# Substitutions in a nanobody designed against a Sorangium ester cyclase

The starting design was a nanobody (VHH) modelled against an ester cyclase from Sorangium, with its CDR2 beside a target helix and its CDR1 and CDR3 meeting a loop. All structures and binding outcomes described here were computed, and none was measured.

Target sequence: MSTHDLKSLYREYVEAVWHRRNVAAADDYFTDDVVDHAAPPQQGPGLAGLKATFAMFLEAFPDFHITIEDLIAEGDKLVARVSFTGTHRGAYHGIPATNRAIASGGTHIVRYVGKKVAEHWAHSDDLRTRQQLGLLPAPGQ

Starting design: QVQLQESGGGLVQAGGSLRLSCAASGSIGGNGINTWYRQAPGKQREWVATMTSLGKTFYASSVEGRFTLSRDNAKNTVYLQMNSLKPEDTAVYYCNLFDDFKDYWGQGTQVTVSS

In silico complex, binder last:
């Protein structure tokens, strides 16, 4: 599968799941036994656990939007540098809605098997997100 | 501080049913995430089911279609209805609440399914 094809699949996944708010669409983009190395400790294994985490994010930020800033593909791996926005309208890690906006970002690495993601890594600016929600003080004066 | 208390475990024949309860000293239906885990002797702890703060449920493939997670907010209690039980469901079942970035655990309740 070409690097162009992997980039297209990743864009389709972002649209189908995140922008259309359709957790069930993840079935078309991830293997059932996907390994999520970025899973929080409470996430169950495989696609079922990943879908639970997707649902929690969409509940917390019903307007969650991902902008793909860069896509880099080599072999069976794809790297996505993303930014994202949302408004905190539901529970986020047990924190009730603050109605504050977030604007942050992260990097995702996925490994494909055929047309489906089999493995996922991520590093996101969670500190920035928590500061924007008022859960931590902002840096500086 | 939230305290969790599990109940409803016991011995049951294969094909039978049990309902586990997890009662909290505070609200379960608020902003927290409720999860059940289980651990069989000599095995690692296994995820069973999760309920989101809005009540959406997700299940491990080994139990999907047989187990149902529900919540009674008036009683601050989460239930795990376990139907069509199999010997491989034998384990200690643990209730978890993830709330305010913290995990709270119950003590566990034994479920034993005889063949």
């Amino acid at each position: 599968m070409s690097t162009h094809d992997l980039k297209s699949l990743y864009r389709e996944y972002v649209e189908a799941v995140w922008h259309r708010r359709n957790v069930a669409a993840a079935d078309d983009y991830f293997t059932d036994d996907v390994v999520d190395h970025a899973a929080p400790p409470q996430q169950g294994p495989g696609l079922a656990g990943l879908k639970a985490t997707f649902a929690m994010f969409l509940e917390a930020f019903p307007d969650f939007h991902i902008t793909i800033e860069d896509l880099i593909a080599e072999g069976d791996k794809l790297v996505a540098r993303v930014s994202f926005t949302g408004t905190h309208r539901g529970a986020y890690h047990g924190i009730p809605a603050t109605n504050r906006a977030i604007a942050s970002g992260g990097t995702h690495i996925v490994r494909y098997v055929g047309k489906k993601v089999a493995e996922h890594w991520a590093h996101s600016d969670d500190l920035r997100t928590r500061q924007q929600l008022g859960l931590l003080p902002a840096p500086g004066q | 501080q939230v305290q969790l208390q599990e109940s409803g475990g016991g011995l049951v024949q294969a094909g039978g049913s049990l309902r586990l309860s997890c009662a909290a000293s505070g609200s379960i239906g608020g902003n927290g995430i409720n999860t059940w885990y289980r651990q069989a002797p000599g095995k690692q702890r296994e995820w069973v089911a999760t309920m989101t703060s809005l009540g959406k449920t997700f299940y491990a493939s080994s139990v999907e279609g047989r187990f149902t997670l529900s919540r009674d907010n008036a009683k601050n209690t989460v239930y795990l209805q376990m139907n069509s039980l199999k010997p491989e469901d034998t384990a200690v079942y643990y209730c978890n609440l993830f709330d305010d970035f913290k995990d709270y655990w119950g003590q566990g309740t034994q479920v034993t399914v005889s063949s």

Residues are numbered sequentially along each chain, without an antibody numbering scheme. In the binder's CDR2, Phe58 lay against target Lys51, Ala52 and Ala55, while Thr52 and the Leu54 backbone hydrogen-bonded to target Glu59. Framework Trp47 covered target Gly44, Pro45 and Ala48. Asn31 in CDR1 and Phe98, Asp100 and Phe101 in CDR3 gathered around the target loop containing His93.

Each design was made from the best one so far, the current lead, and compared with it.

## Phe58 to Tyr, Phe98 to Ser and Asp100 to Ser

With these substitutions, the current lead was predicted to remain by far the better binder. No reliable pose emerged. A hydroxyl had been added to the ring facing the target helix, the ring against target Gln42 and His93 removed, and the acid beside target Ile95 shortened. Their effects could not be separated.

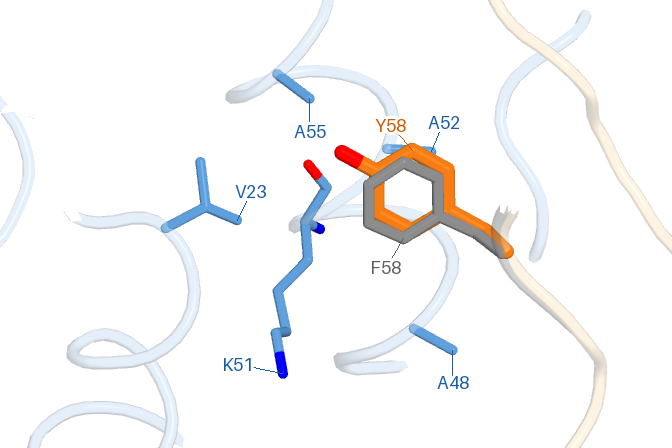
Phe58 to Tyr, overlaid on the earlier pose near target Lys51, Ala52 and Ala55, with the old side chain gray, the new one orange and target residues blue. Only one of the repeated predictions is pictured each time, with dashes for its possible hydrogen bonds; the discussion ignores those that don't recur across predictions.

## Leu54 to Phe, Tyr59 to His and Asp99 to Tyr

Predicted affinity fell sharply after these substitutions, and the binder could not be placed with confidence. Leu54 had rested on target Glu59, whereas Tyr59 in CDR2 and Asp99 in CDR3 had only grazed the target. The added rings at binder positions 54 and 99 may have been difficult to accommodate.

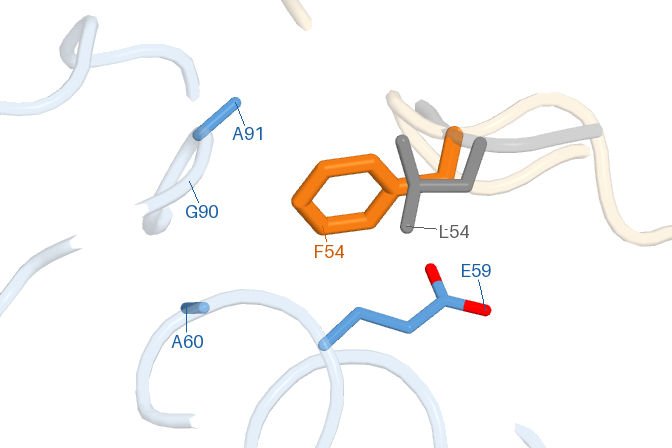
Leu54 to Phe, with target Glu59, Ala60, Gly90 and Ala91.

## Phe58 to Met

Modelled recognition of the target deteriorated greatly with this substitution alone, which left no dependable pose. Methionine is hydrophobic but flexible and lacks a flat face. The shallow surface formed by target Ala52, Ala55 and Lys51 therefore seemed to need the breadth and rigidity of a ring.

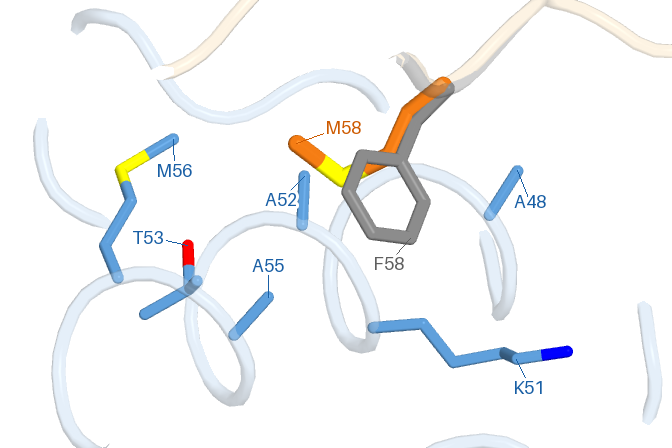
Phe58 to Met, overlaid on the earlier pose, with target Lys51, Ala52, Ala55 and Met56.

## Ser53 to Tyr, Phe98 to Gln and Phe101 to Trp

This design performed far worse than the current lead in prediction, and its placement was uncertain. It enlarged a marginal CDR2 residue near target Glu59 and made position 98 polar. It also enlarged Phe101, which had nestled among target Tyr92, His93, Ile95, Arg130 and Leu135. Either crowding or lost aromatic packing could have contributed.

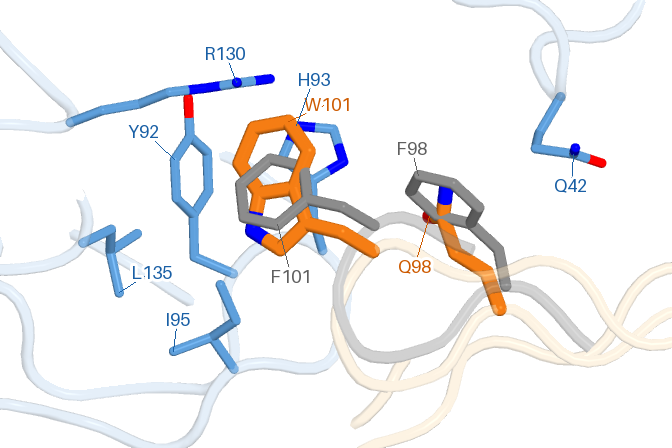
Phe101 to Trp and Phe98 to Gln, with target Gln42, Tyr92, His93, Ile95 and Arg130.

## Asn31 to Ile, Asp100 to Gly and Phe101 to Tyr

The computed effect on binding was a large reduction, again without a credible pose. All three original residues had formed backbone hydrogen bonds to the same target loop, Asn31 to Gly94 and the others to His93. Altering them together may have disturbed that pairing.

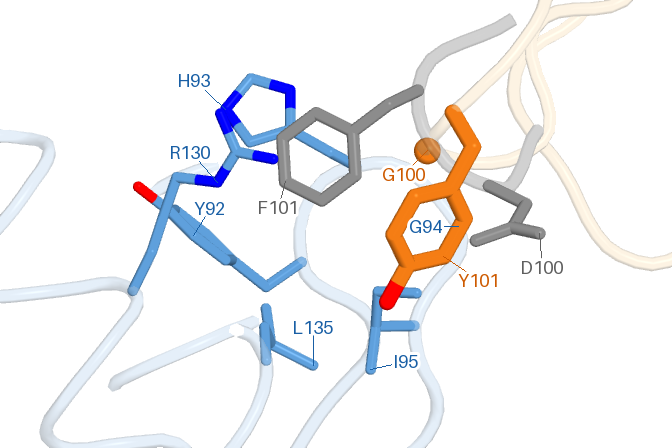
Phe101 to Tyr and Asp100 to Gly, overlaid on the earlier pose near target Tyr92, His93, Gly94 and Ile95.

## Leu54 to Arg, Phe98 to Leu and Phe101 to Leu

After these substitutions, the current lead was still expected to bind much better. Arg54 added a hydrogen bond to the backbone of target Glu59, and Leu98 retained target Gln42 and His93. Leu101, however, touched only target Ile95. The backbone bond from binder Asp100 shifted from target His93 to Gly94, and Asn31 lost its hold on Gly94. Loosening around this loop plausibly outweighed the gains elsewhere.

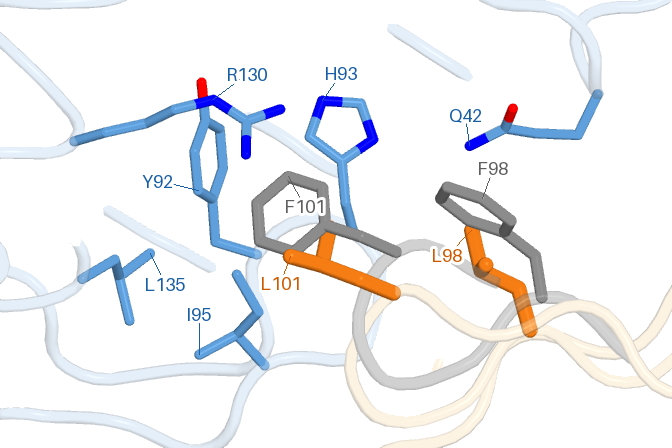
Phe101 to Leu and Phe98 to Leu, with target Gln42, His93, Ile95 and Arg130.

## Lys56 to Arg

Predicted affinity increased with this CDR2 substitution, and the design became the current lead. Lys56 had scarcely reached target Glu59, whereas Arg56 packed against target Val23 and Ala55. Since the charge was unchanged, the benefit probably came from the longer reach and flat guanidinium group of arginine. It arose even though binder Asn31 lost its backbone bond to target Gly94.

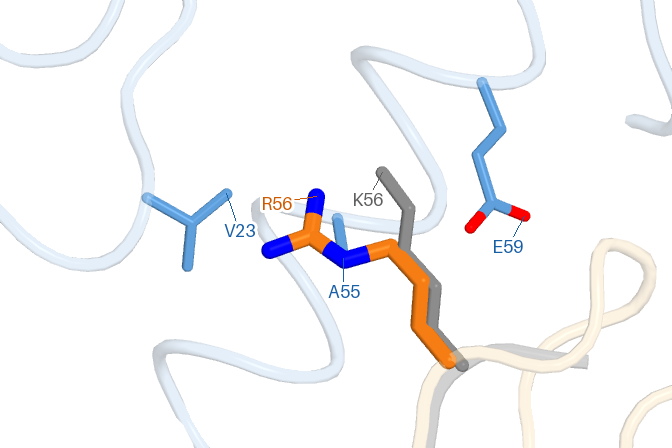
Lys56 to Arg, with target Val23, Ala55 and Glu59.

## Asp100 to Gly

Recognition was predicted to continue essentially unaltered, so the Arg56 lead was retained. Gly100 gave up packing on target Ile95 but kept the backbone hydrogen bond to His93, suggesting that the acidic side chain was dispensable. Binder Phe101 lost its contact with target Tyr92 and its own bond to His93, and Asn31 left Ala91, at no evident net cost.

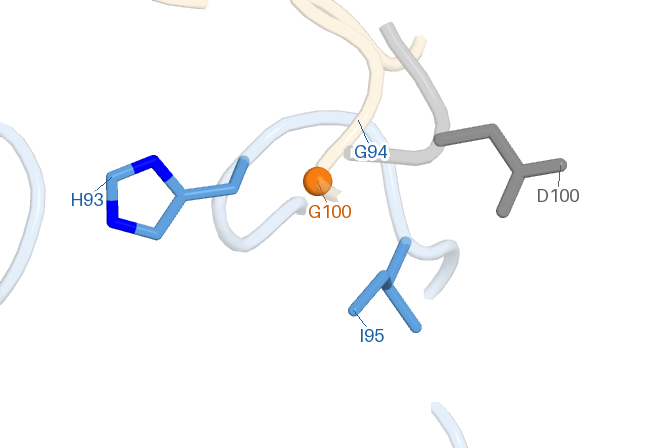
Asp100 to Gly, with target His93, Gly94 and Ile95.

## Asn31 to Ile, Phe98 to Tyr and Asp103 to Phe

In the model, this design performed on par with the current lead and was not carried forward. Ile31 touched target Ala91 but no longer Gly94 or Pro96, and binder Ser53 lost a hydrogen bond to Glu59. In CDR3, Tyr98 added a hydrogen bond to target His93, while Phe103 covered Pro41 and Gln42, where aspartate had hardly made contact. Gains and losses may have cancelled.

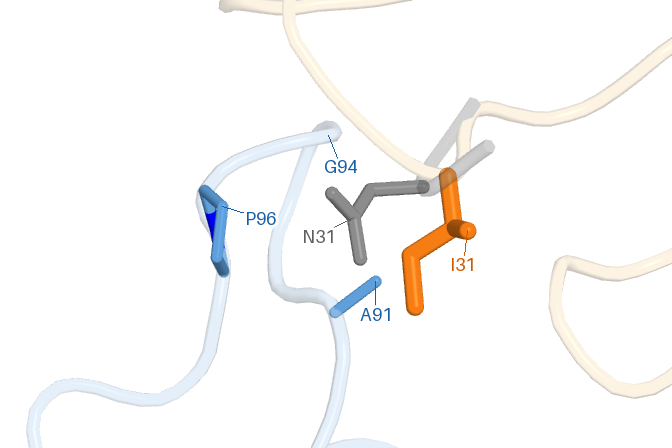
Asn31 to Ile, with target Ala91, Gly94 and Pro96.

## Phe101 to Trp

The effect on predicted binding was a reduction. Trp101 kept the backbone bond to target His93 and still rested on His93 and Ile95, but lost Tyr92, Arg130 and Leu135. The larger indole apparently could not settle into the space that the phenyl ring had occupied.

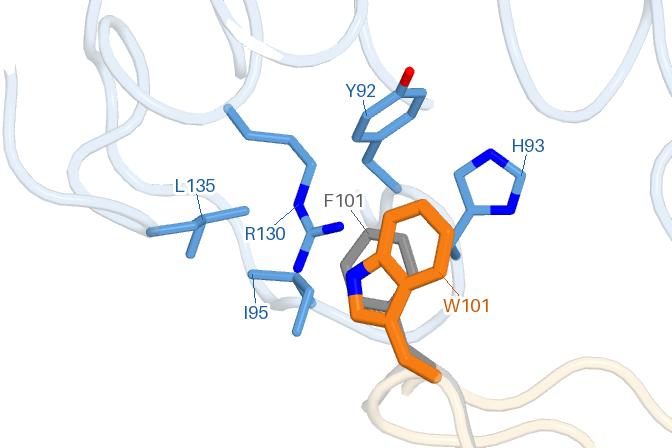
Phe101 to Trp, with target Tyr92, His93, Ile95, Arg130 and Leu135.

## Leu54 to Ile, Asp99 to Glu and Asp100 to Asn

Despite their conservative chemistry, these substitutions left the current lead much the better predicted binder. Glu99 reached target Gly94, and Asn100 preserved the contacts of aspartate. Ile54 still touched target Glu59, but its backbone bond to that residue disappeared, as did the bond from binder Ser53. Branching close to the main chain may have distorted CDR2, although Ile54 was not examined alone.

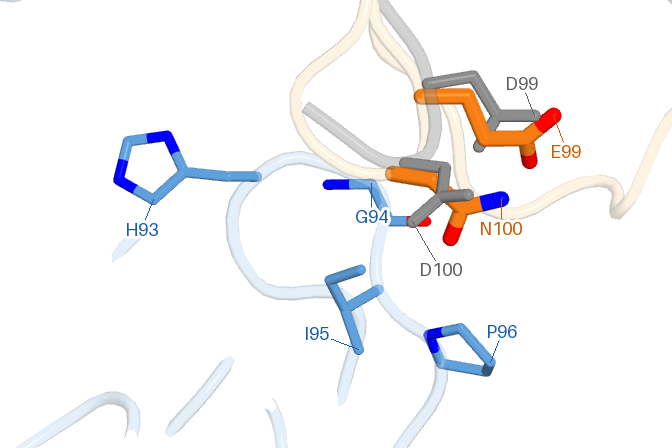
Asp100 to Asn and Asp99 to Glu, with target His93, Gly94, Ile95 and Pro96.

## Asn31 to Ile

Computed affinity decreased steeply when this substitution was made by itself. Asn31 had fitted against target Ala91, Gly94 and Pro96, whereas Ile31 merely brushed Ala91. Binder Thr52 gained contact with target Met56, but Ser53 lost its bond to Glu59. The earlier neutral result with Ile31 thus probably reflected compensation by Tyr98, Phe103 or both.

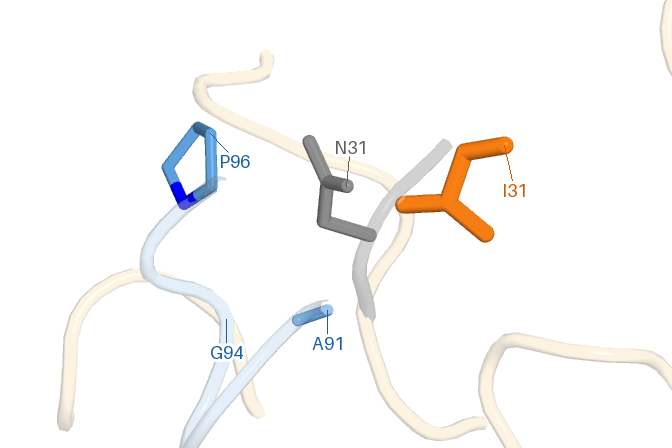
Asn31 to Ile on its own, with target Ala91, Gly94 and Pro96.

## Leu54 to Lys, Asp100 to Gly and Asp103 to Phe

Recognition of the target was predicted to improve, and these substitutions joined Arg56 in the current lead. Lys54 preserved the packing and backbone bond at target Glu59. Gly100 kept its bond to target His93 and gained a backbone bond to Arg130, while Phe103 packed on Pro41 and Gln42. Binder Asn31 lost target Pro96, and Phe101 lost Tyr92 and its bond to His93.

Aromatic rings pack well against proline, making Phe103 a plausible contributor, and Gly100 alone had been neutral. The gain nevertheless could be assigned only to the combination.

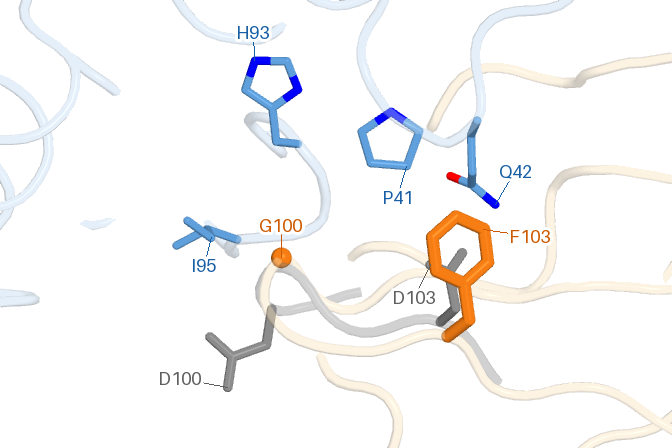
Asp100 to Gly and Asp103 to Phe, with the old binder overlaid on the new pose near target Pro41, Gln42, His93 and Ile95.

## Asn31 to Ile in the Lys54, Gly100 and Phe103 background

This variant was modelled as performing far worse than the current lead. Ile31 lost the remaining contact with target Ala91, and binder Gly100 lost its backbone bond to His93, although Thr52 gained Met56. So large a penalty at a lightly engaged position suggested that asparagine also helped to shape the binder's loops.

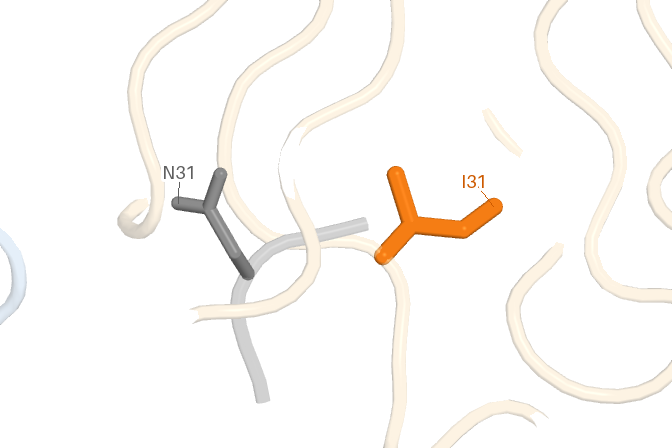
Asn31 to Ile, with the old binder overlaid on the new pose and no target residue near enough to be drawn.

## Asp99 to Val

The predicted effect on binding was neutral, and Asp99 was kept. Aspartate had only skirted the target loop, whereas Val99 packed on Gly94. Binder Asn31 regained target Pro96 and Phe101 regained its packing and backbone bond at His93, but Gly100 lost its bond to Arg130. The interface appeared to have exchanged contacts of similar worth.

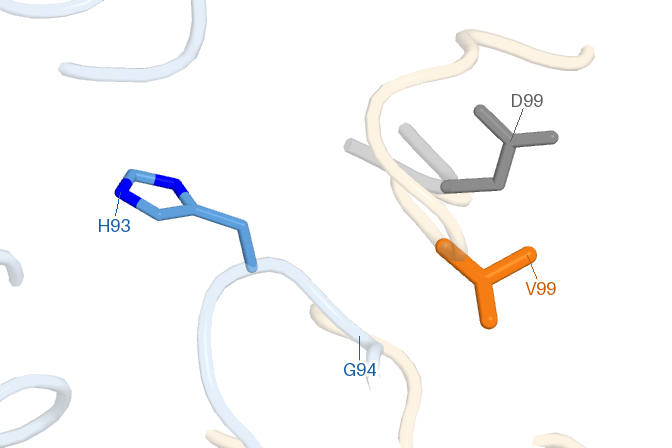
Asp99 to Val, with target His93 and Gly94.

## Asn31 to Ile, Ser53 to Ala and Phe98 to Tyr

With these substitutions, the current lead was expected to remain the better binder. Ile31 again had no stable target contact, and Ala53 lacked the hydroxyl that had bonded to target Glu59. Tyr98 extended its packing to target Pro41, while binder Thr50 and Thr52 reached Met56. The loss was milder than with Ile31 alone, so Tyr98 may have compensated in part, though it was never isolated.

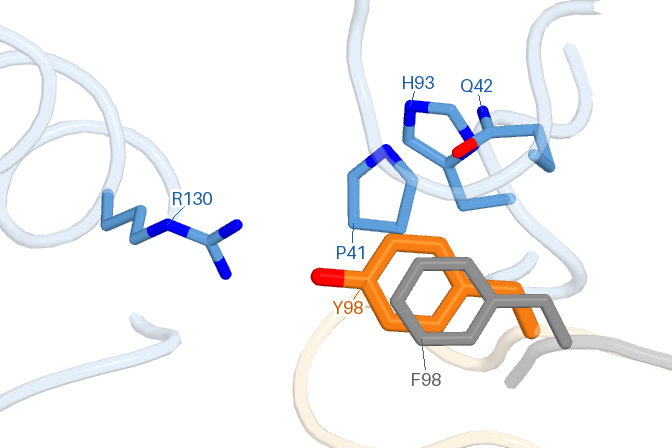
Phe98 to Tyr, with target Pro41, Gln42, His93 and Arg130.

## Lys54 to Ala

Predicted affinity was maintained, and the lead stayed unchanged. Ala54 kept both the backbone bond and the packing at target Glu59, although binder Ser53 lost its bond there. Neither the charge nor the length of lysine therefore seemed necessary, even beside an acidic residue.

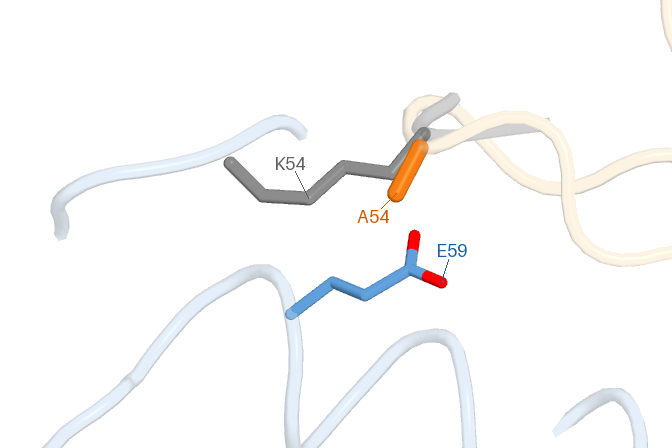
Lys54 to Ala, with target Glu59.

## The final design and the requirements of the target

The best design overall carried Leu54 to Lys, Lys56 to Arg, Asp100 to Gly and Asp103 to Phe. It had a confidently modelled interface and was predicted to bind far better than the starting design.

Final design: QVQLQESGGGLVQAGGSLRLSCAASGSIGGNGINTWYRQAPGKQREWVATMTSKGRTFYASSVEGRFTLSRDNAKNTVYLQMNSLKPEDTAVYYCNLFDGFKFYWGQGTQVTVSS

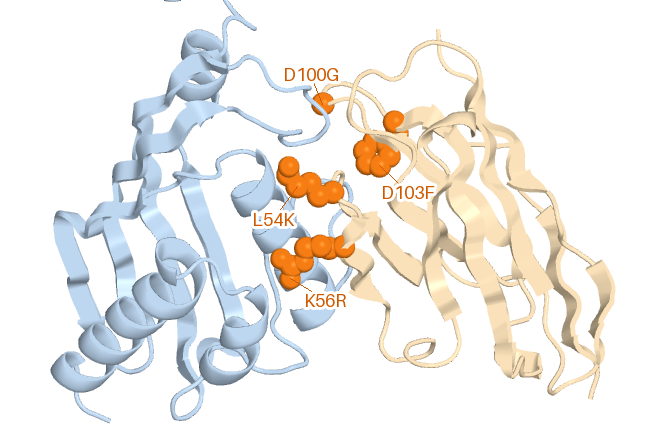
The final complex, with the target pale blue, the binder pale orange and the side chains that differ from the start shown as orange spheres.

On the helical side of the target, the predictions favored broad, flat groups: binder Phe58 over target Lys51, Ala52 and Ala55, and Arg56 reaching Val23, with Trp47 alongside as an untested contact. Target Glu59 was engaged by binder Thr52, Ser53 and the backbone of position 54, where lysine and alanine served equally.

At the target loops, the predictions favored aromatic residues at binder positions 98 and 103 against Pro41, Gln42 and His93, although neither position was varied alone. Position 100 needed no side chain, since its backbone bonded to target His93 and Arg130, and position 99 tolerated aspartate or valine. Asn31 and Phe101 were best retained, even though their contacts had dwindled in the final model.

The substitutions most clearly disfavored were methionine at binder position 58, isoleucine at 31 and tryptophan at 101. Phenylalanine, isoleucine or arginine at 54 and non-aromatic residues at 98 also warranted caution, having appeared only in combinations predicted to bind much more weakly.